# Fitting a minibinder to a Bacillaceae AAA family ATPase

This site on an AAA family ATPase from Bacillaceae posed a mixed chemical problem. Aromatic and aliphatic side chains from helices and strands lay among charged residues, so a binder had to cover nonpolar surface without burying polar groups unpartnered.

Target sequence: MIAPYVLGIDGLSRSGKTTFVSKLEHFFESSGYRTAIYHLDDYVEPRNRRYNTGHEEWVEYYFLQWDLEKVKKELLDQKSDAEIIVIEGVFLQRSEWREAFDQVVYLDCAQEVRFQRESAATQQNVKKFEDRYWKAERYYLERVRPVKMADYVIET

Starting minibinder, 68 residues: MLRLRLSWRYDGDGYTLTLEGEGRIRIDAPFSEATLAYFERNDDIDAEELLYYAIRDHREALAEARAR

Backbone model:
Amino acid sequence: MIAPYVLGIDGLSRSGKTTFVSKLEHFFESSGYRTAIYHLDDYVEPRNRRYNTGHEEWVEYYFLQWDLEKVKKELLDQKSDAEIIVIEGVFLQRSEWREAFDQVVYLDCAQEVRFQRESAATQQNVKKFEDRYWKAERYYLERVRPVKMADYVIET
Amino acid sequence: MLRLRLSWRYDGDGYTLTLEGEGRIRIDAPFSEATLAYFERNDDIDAEELLYYAIRDHREALAEARAR
């Protein structure tokens, strides 16, 4: 029995990951592959472990959003009957997880484009983006360098 | 859907695809002869379909290497 092929779809928030994964799944399934789709957002820690912790907000978003070993055990190393496993999420190429993927696609989308895709209500809280999301995203882009490290890069 | 015209060039370890239109895609993967023949017949392939073939071919190559 061949182990599942594990494909990572990496991209920052609102980069179009969900739509891309849905279209890609269509091609695999229409060709007869058993495919399983997983969303990293379904594995976040409880809110009290990632908000108001005493850490800076970007630290909470980047480092505390997931228990990295728990995600590896429960999601990345899981047993599966699928032929293709697709996992989509933000910050996917962190060193703790990168080796679990056979290949990674990075959806490269400019911050201003991604921000315009947020709801009008969400856009009103710019300080949260400045202190939490954009600082964490900048850390990821500079430290992990997902464009350089990904096997495939698609501009969205 | 972004409509693309493909042009490619072999650089010793993969194919670099040039997209006519909007967007940029980078694929460094060995495509099978059947897949390349399909691309030559079909110059209107979107990024998701292109990636599907790249992943399928890579999965097959990986399985073949492990069987040896």
């Amino acid at each position: 029995m061949i182990a599942p092929y594990v494909l990572g779809i990496d991209g920052l928030s609102r980069s179009g990951k969900t739509t891309f994964v849905s279209k890609l799944e269509h091609f695999f399934e229409s060709s007869g592959y058993r495919t399983a789709i997983y969303h990293l957002d379904d594995y976040v820690e409880p809110r009290n472990r990632r908000y108001n912790t005493g850490h800076e907000e970007w630290v909470e978003y980047y480092f505390l959003q997931w228990d990295l070993e728990k995600v590896k055990k429960e999601l990345l190393d899981q047993k599966s009957d699928a032929e293709i496993i697709v996992i989509e999420g933000v910050f996917l190429q962190r060193s703790e997880w990168r080796e679990a993927f056979d290949q990674v696609v990075y959806l490269d989308c400019a911050q201003e484009v991604r921000f315009q895709r947020e709801s009008a209500a969400t856009q009103q809280n710019v300080k949260k983006f400045e202190d939490r999301y954009w600082k964490a995203e900048r850390y990821y882009l500079e430290r992990v360098r997902p464009v350089k490290m990904a096997d495939y890069v698609i501009e969205t | 859907m972004l409509r693309l015209r493909l042009s490619w060039r072999y650089d010793g370890d993969g194919y670099t695809l040039t997209l006519e239109g909007e967007g940029r895609i980078r694929i460094d993967a060995p495509f099978s002869e059947a897949t390349l023949a399909y691309f030559e017949r079909n110059d209107d392939i979107d990024a998701e379909e292109l990636l599907y073939y790249a992943i399928r071919d890579h999965r097959e190559a990986l399985a073949e290497a492990r069987a040896r």

Every structure and every effect on binding described here came from computation, not experiment. All substitutions were in the binder, and each mutant was made from the running best, initially the starting design.

## Mutant 1: D46->F/R56->S/H58->N

The D46->F/R56->S/H58->N change decreased the binder's predicted affinity. It replaced a loop acid with an aromatic ring and shortened two polar side chains in helix 2. Neither the start nor the mutant could be placed reliably on the target, so contacts offered no explanation.

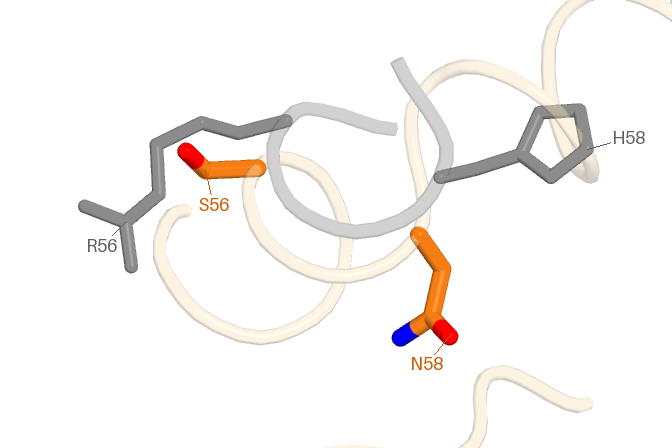
H58->N and R56->S, with the old binder overlaid on the new pose, old side chains gray and new ones orange; target residues, otherwise blue, were too distant to draw. Here and below, any dashes link polar atoms that lie close in one sampled model; the text counts only contacts that most of the models share.

## Mutant 2: G23->K/E48->L/H58->Y

G23->K/E48->L/H58->Y made little difference to predicted complex formation. A loop glycine became a cation, while helix 2 traded an acid for leucine and an imidazole for a phenol. The binding mode remained uncertain, and the start was retained.

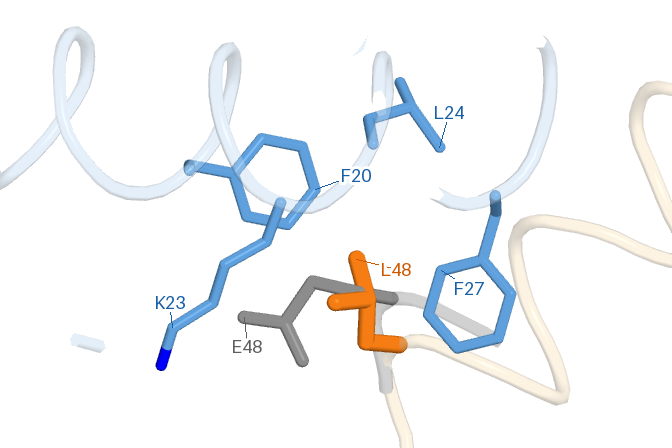
E48->L with target F20, K23, L24 and F27.

## Mutant 3: R26->Q/I27->V/Y52->H

R26->Q/I27->V/Y52->H left predicted binding about flat against the running best. The loop lost a charge and some bulk, and helix 2 received a smaller, more polar ring. Without a dependable pose, this said little about what those positions could contribute, and nothing was kept.

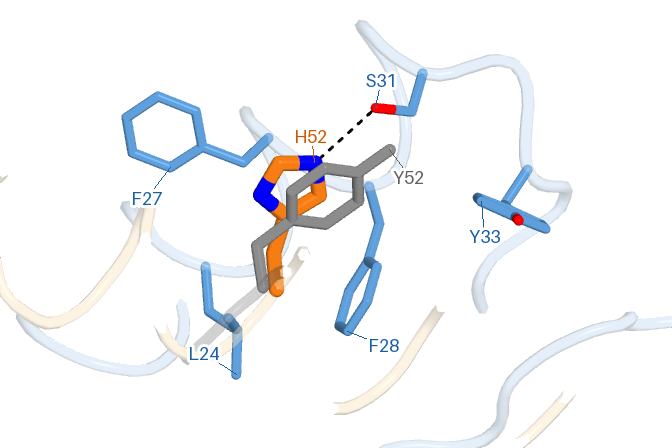
Y52->H with target L24, F27, F28, S31 and Y33.

## Mutant 4: R24->I/L51->K/R56->V

The R24->I/L51->K/R56->V change lowered computed affinity. Arginines in a loop and in helix 2 became branched hydrophobes, and a helix 2 leucine became charged. No trustworthy complex emerged to show which mattered.

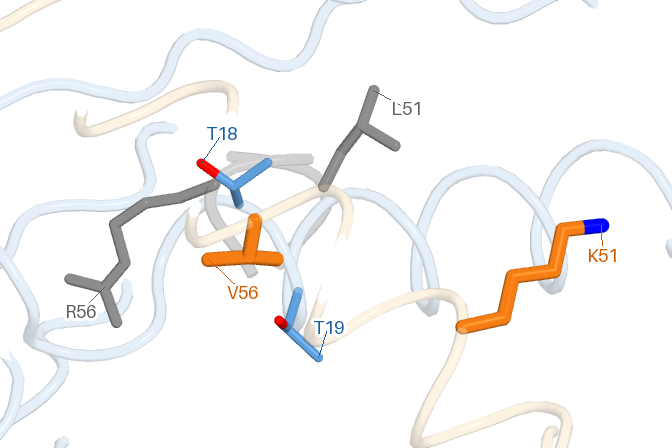
L51->K and R56->V with target T18 and T19, the old binder overlaid on the new pose.

## Mutant 5: R24->K/E49->L/L51->K/R59->H

For R24->K/E49->L/L51->K/R59->H, the predicted consequence for complex formation was a loss. The loop kept its positive charge while charges along helix 2 were rearranged. Lysine at binder position 51 had now accompanied two losses, hinting at a nonpolar preference, but the pose was still unresolved.

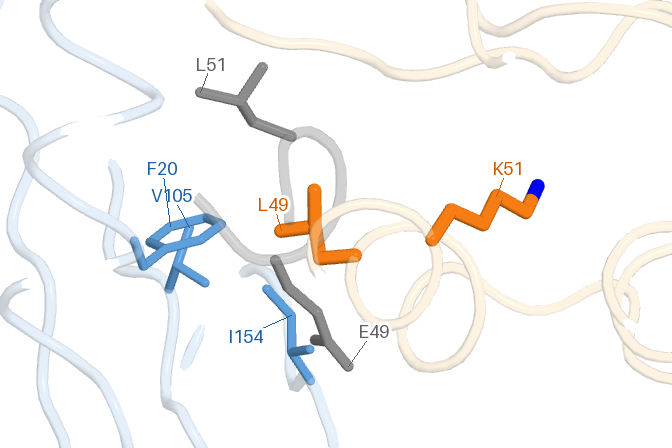
L51->K and E49->L with target F20, V105 and I154, the old binder overlaid on the new pose.

## Mutant 6: D28->E/E48->K/R59->Q/L62->F

D28->E/E48->K/R59->Q/L62->F brought predicted binding down. A loop acid grew longer, and helix 2 had one charge reversed, another removed and a ring added. Placement was too uncertain to assign a cause, and the start remained the running best.

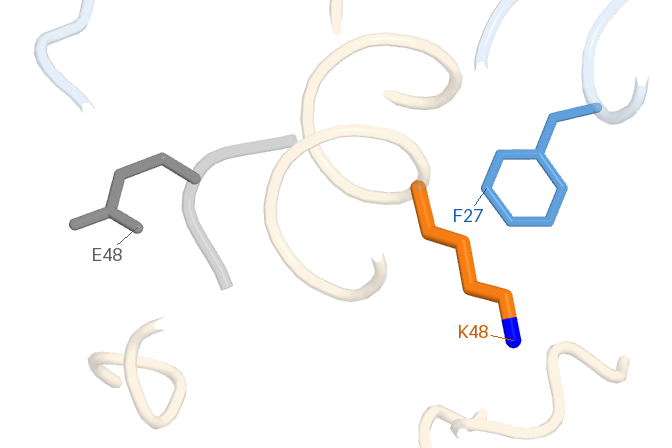
E48->K with target F27, the old binder overlaid on the new pose.

## Mutant 7: R9->S/D46->S/I55->V

The R9->S/D46->S/I55->V change increased predicted affinity and gave the first well-defined pose. Binder V55, in helix 2, nestled against target Y5, L7 and F28. Of the binder's new loop serines, S46 grazed target F27 and S9 made no lasting contact.

Valine kept isoleucine's branching with one carbon fewer, which may have let the helix settle into this nonpolar patch. Removing an acid near target F27 could also have helped. The effects were not separated, and all three substitutions were carried forward.

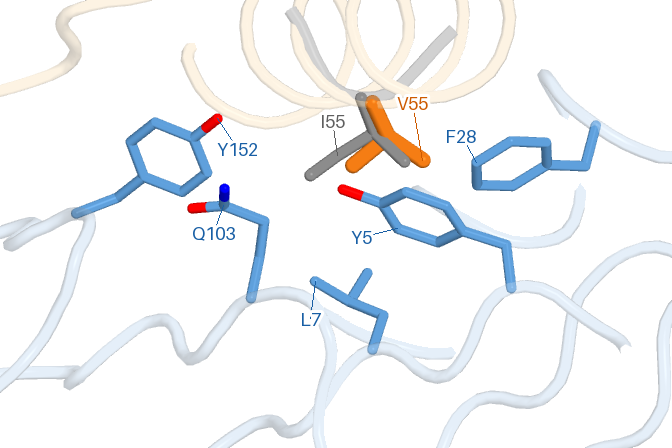
I55->V with target Y5, L7, F28, Q103 and Y152.

## Mutant 8: I25->T/I27->P/H58->A

I25->T/I27->P/H58->A caused a large predicted loss in complex formation. Binder loop residues I25 and I27 had rested on target I154 and Y152, respectively, while H58 in helix 2 had packed against and hydrogen-bonded to target Y5 and Q103. The mutant had no reliable pose. Threonine added polarity, proline constrained the backbone and alanine removed the hydrogen-bonding ring, so any of them could have contributed.

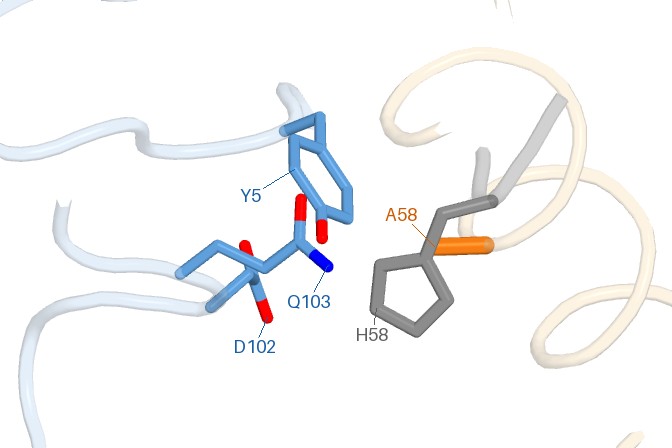
H58->A with target Y5, D102 and Q103.

## Mutant 9: E49->A/L51->F/Y52->F/A54->V

With E49->A/L51->F/Y52->F/A54->V, predicted binding fell below the running best. In binder helix 2, L51 had sat among target F20, L24, V105 and Y152. Binder Y52 had lain against target F27, F28, S31 and Y33, hydrogen-bonding to the serine. Binder E49 had leaned on target F27, and binder A54 had brushed target Y152.

The pose became uncertain. Larger residues at 51 and 54 may have crowded the interface, and phenylalanine at 52 lacked the hydrogen-bonding hydroxyl.

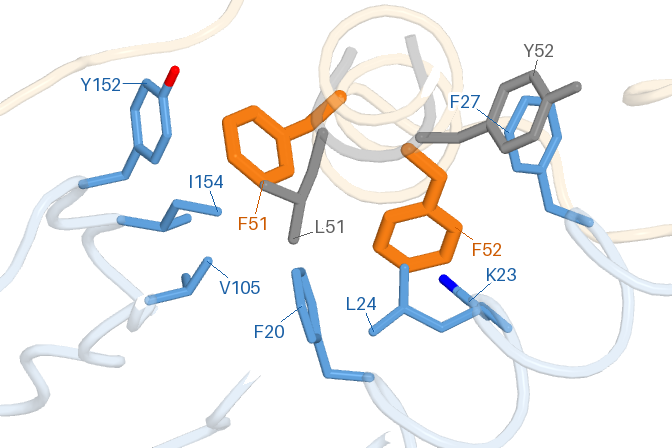
Y52->F and L51->F with target F20, K23, L24, F27, V105, Y152 and I154.

## Mutant 10: I27->P/V55->I/R59->V

The I27->P/V55->I/R59->V change reduced modelled affinity and left no dependable pose. Binder R59, in helix 2, had packed against target Y5 and formed a salt bridge with target E83, a pairing unavailable to valine. Proline again replaced the isoleucine facing target Y152. Restoring binder I55 may have overfilled the valine's patch, but this was no clean test of that idea.

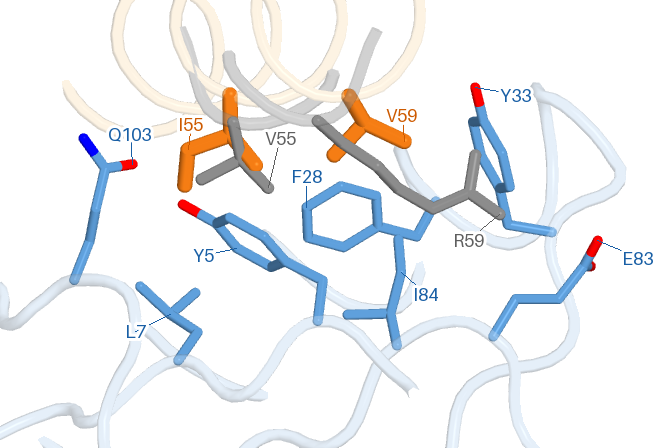
V55->I and R59->V with target Y5, L7, F28, Y33, E83, I84 and Q103.

## Mutant 11: G23->K/R24->H/V55->G

G23->K/R24->H/V55->G produced a large loss in predicted complex formation. Binder loop residue R24 had formed salt bridges with target D108 and E155 and a backbone hydrogen bond with the latter, which binder G23 only skimmed. The mutant could not be placed with confidence. A shorter, mostly neutral histidine probably served those acids poorly, and glycine at 55 offered no side chain to target Y5, L7 and F28. Mutant 7 remained the running best.

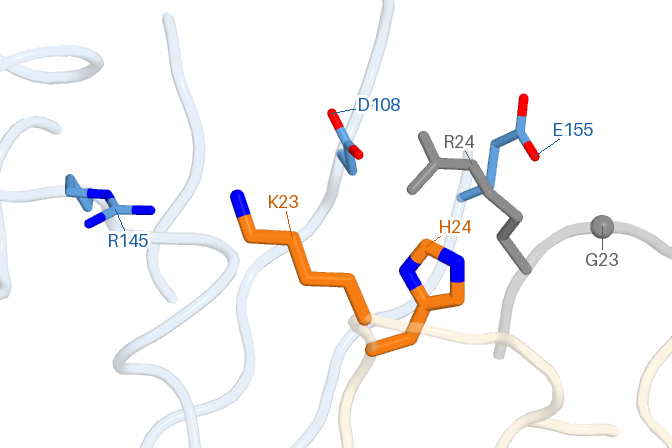
R24->H and G23->K with target D108, R145 and E155, the mutant overlaid on the earlier design's pose.

## Mutant 12: D13->R/P30->R/T35->S/R41->E

D13->R/P30->R/T35->S/R41->E moved predicted binding up, and all four substitutions were kept. Binder loop positions 13 and 30 and helix 1 positions 35 and 41 had no persistent target contact before or after. Contacts therefore did not explain the gain, although an effect on the binder's fold or charge distribution was possible.

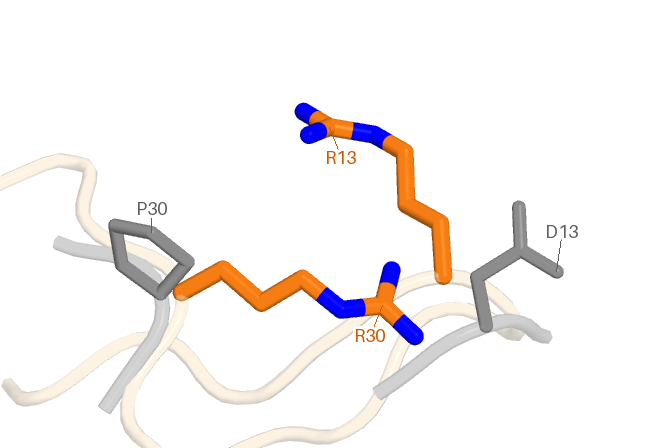
D13->R and P30->R, the old binder overlaid on the new pose, with no target residue near enough to draw.

## Mutant 13: L4->I/D43->P/D44->E

The L4->I/D43->P/D44->E change greatly increased predicted affinity. Binder position 4, in strand 1, and loop positions 43 and 44 did not engage the target steadily in either design. Elsewhere, binder R56 gained packing against target Y33. Proline may have stiffened the loop before helix 2 and helped seat that helix, but no substitution was tested alone. This mutant became the running best.

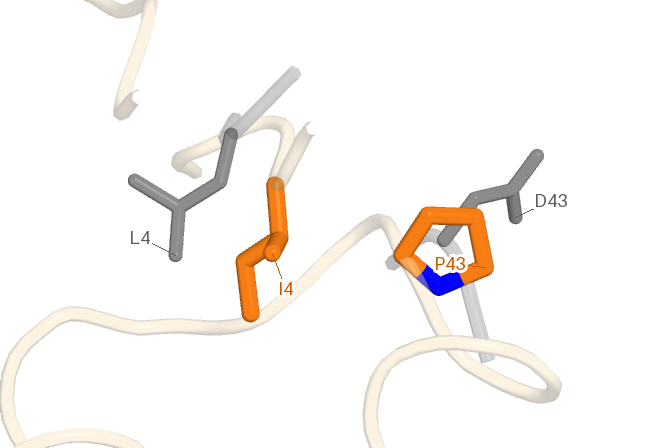
L4->I and D43->P, the old binder overlaid on the new pose, with no target residue within drawing range.

## Mutant 14: L6->V/T16->S/A63->E

L6->V/T16->S/A63->E had no appreciable consequence for predicted complex formation. The two trimmed strand residues still lacked steady target contacts, and glutamate at 63, in helix 2, only brushed target I2, as alanine had. Binder I25 lost its packing against target I154 without an evident net cost. The substitutions were not adopted.

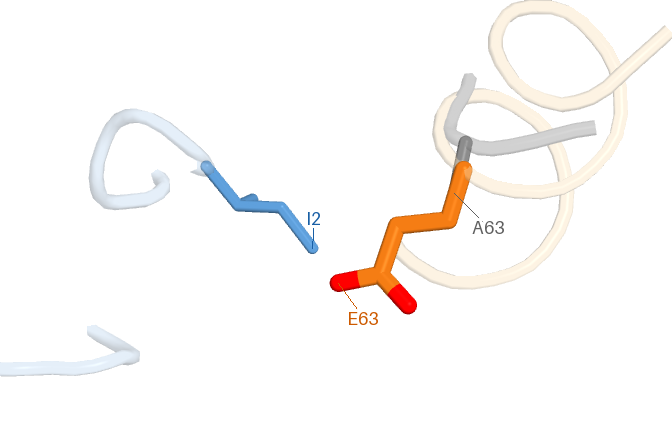
A63->E with target I2.

## Mutant 15: G23->M/R26->F/E60->Y

G23->M/R26->F/E60->Y sent predicted binding far below the running best. Binder loop residue R26 had hydrogen-bonded to the backbone of target V147 and A150, and had both packed against and paired backbones with target V153. Phenylalanine, whose side chain cannot donate such bonds, retained none of this. Light contacts from binder positions 23 and 60 to target E155 and Y33, respectively, also vanished.

Binder R24 lost its backbone pairing with target E155, and binder R56 left target Y33, although binder H58 gained a hydrogen bond to target Q103. The loop peeling away from the target strand was a plausible cause.

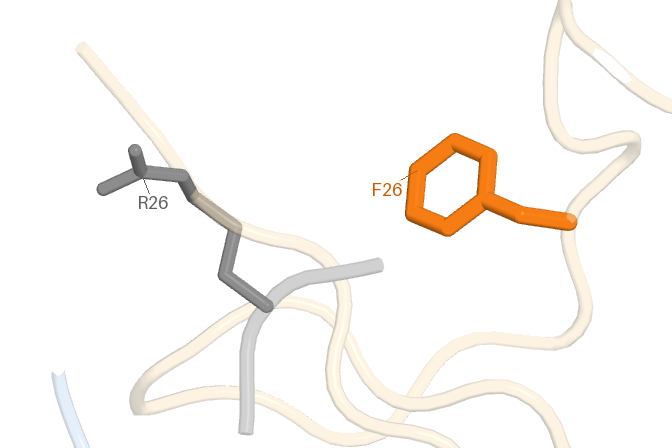
R26->F, the old binder overlaid on the new pose, with no target residue close enough to show.

## Mutant 16: I27->P/Y52->L/V55->L

The I27->P/Y52->L/V55->L change sharply decreased predicted affinity, and the pose shifted. Proline lost the loop's packing against target Y152 and I154. Leucine at 52 still reached target F27, F28 and Y33 but lost the hydrogen bond to target S31. Leucine at 55 kept target Y5 while exchanging target L7 and F28 for I84.

Binder R24, I25 and R26 lost interactions with target E155, I154 and V147, respectively. New contacts from binder A47 to target F20 and binder R56 to target Y33 apparently did not compensate, suggesting that shape mattered as well as hydrophobicity.

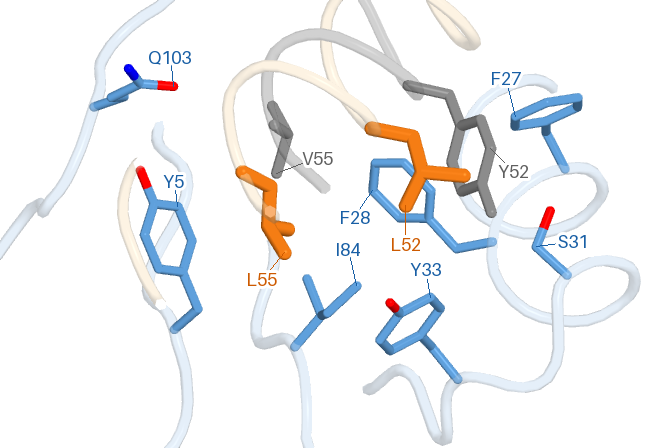
Y52->L and V55->L with target Y5, F27, F28, S31, Y33, I84 and Q103.

## Mutant 17: L51->Y/V55->Q/E60->V

L51->Y/V55->Q/E60->V led to a large predicted loss in complex formation, with no reliable pose. Tyrosine added bulk and a hydroxyl where leucine had met target F20, L24, V105 and Y152. Glutamine put an amide where valine had met target Y5, L7 and F28. Both probably suited those nonpolar patches badly, though replacing binder E60, which had grazed target Y33, may have contributed.

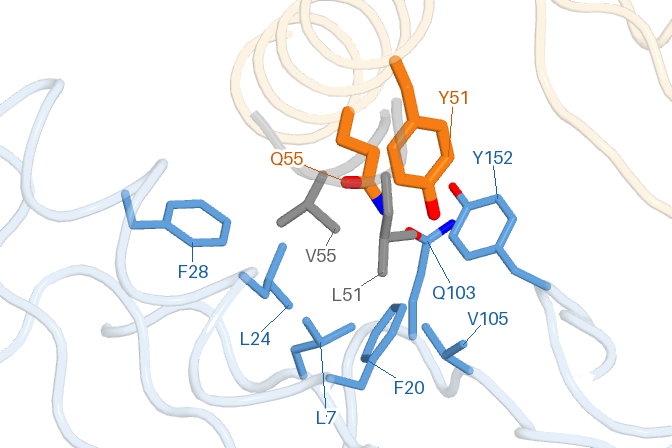
L51->Y and V55->Q with target L7, F20, L24, F28, Q103, V105 and Y152, the mutant overlaid on the earlier design's pose.

## Mutant 18: T16->S/A47->P/A63->E

With T16->S/A47->P/A63->E, predicted binding dropped steeply from the running best. Binder position 47 still packed against target I154, position 63 still skimmed target I2 and position 16 stayed uninvolved, but binder R56 lost target Y33. Because T16->S and A63->E had been tolerated alongside L6->V in mutant 14, proline was the likeliest cause. Its rigid ring may have altered how the start of helix 2 sat.

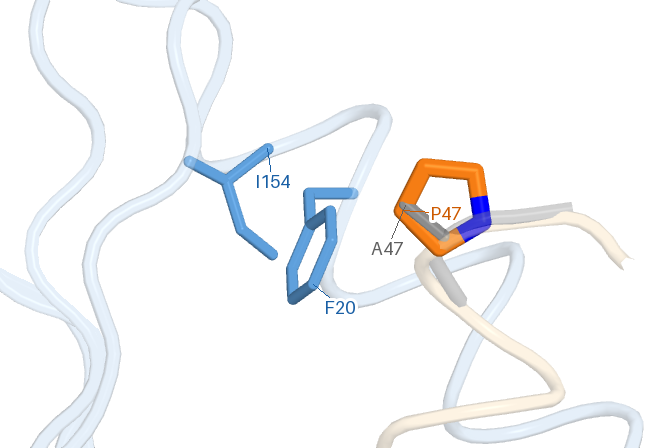
A47->P with target F20 and I154.

## The resulting design and what the target favored

The best design overall was mutant 13, carrying L4->I/R9->S/D13->R/P30->R/T35->S/R41->E/D43->P/D44->E/D46->S/I55->V. Its predicted binding was far better than the start's, with moderate confidence in the modelled interface.

Final sequence: MLRIRLSWSYDGRGYTLTLEGEGRIRIDARFSEASLAYFEENPEISAEELLYYAVRDHREALAEARAR

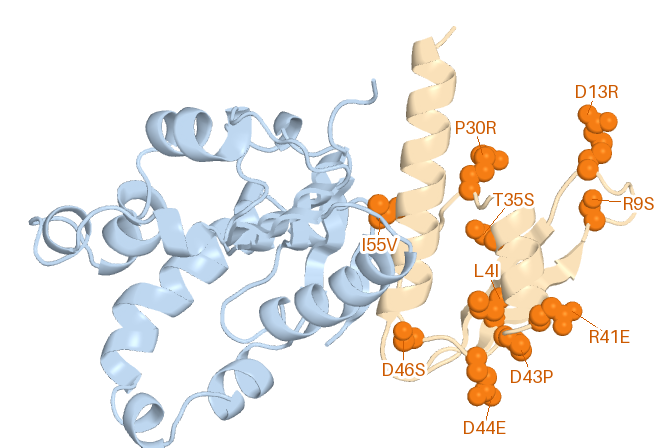
The whole final complex, target pale blue and binder pale orange, with side chains that differ from the start as orange spheres.

The predictions favored a binder that combined a closely fitted helix with a loop running along a target strand. Since substitutions came in groups, individual preferences remained inferences. In binder helix 2, they pointed to leucine at 51 for target F20, L24, V105 and Y152, and compact valine at 55 for target Y5, L7 and F28. Tyrosine at 52 supplied a ring for target F27, F28 and Y33 and a hydrogen bond to target S31. Binder H58, R59 and L62 gathered around target Y5, with binder R59 also pairing with target E83 and binder R56 resting on target Y33.

In the binder loop, the favored pattern alternated arginines at 24 and 26, which bonded to target E155 and nearby backbone, with isoleucines at 25 and 27, which covered target I154 and Y152. Gains also came from substitutions outside the interface.

The predictions disfavored combinations that put proline at binder position 27 or 47, placed aromatic or charged residues at 51, replaced valine at 55, or removed the hydrogen-bonding side chains at 24, 26, 52, 58 or 59 once the interface had formed.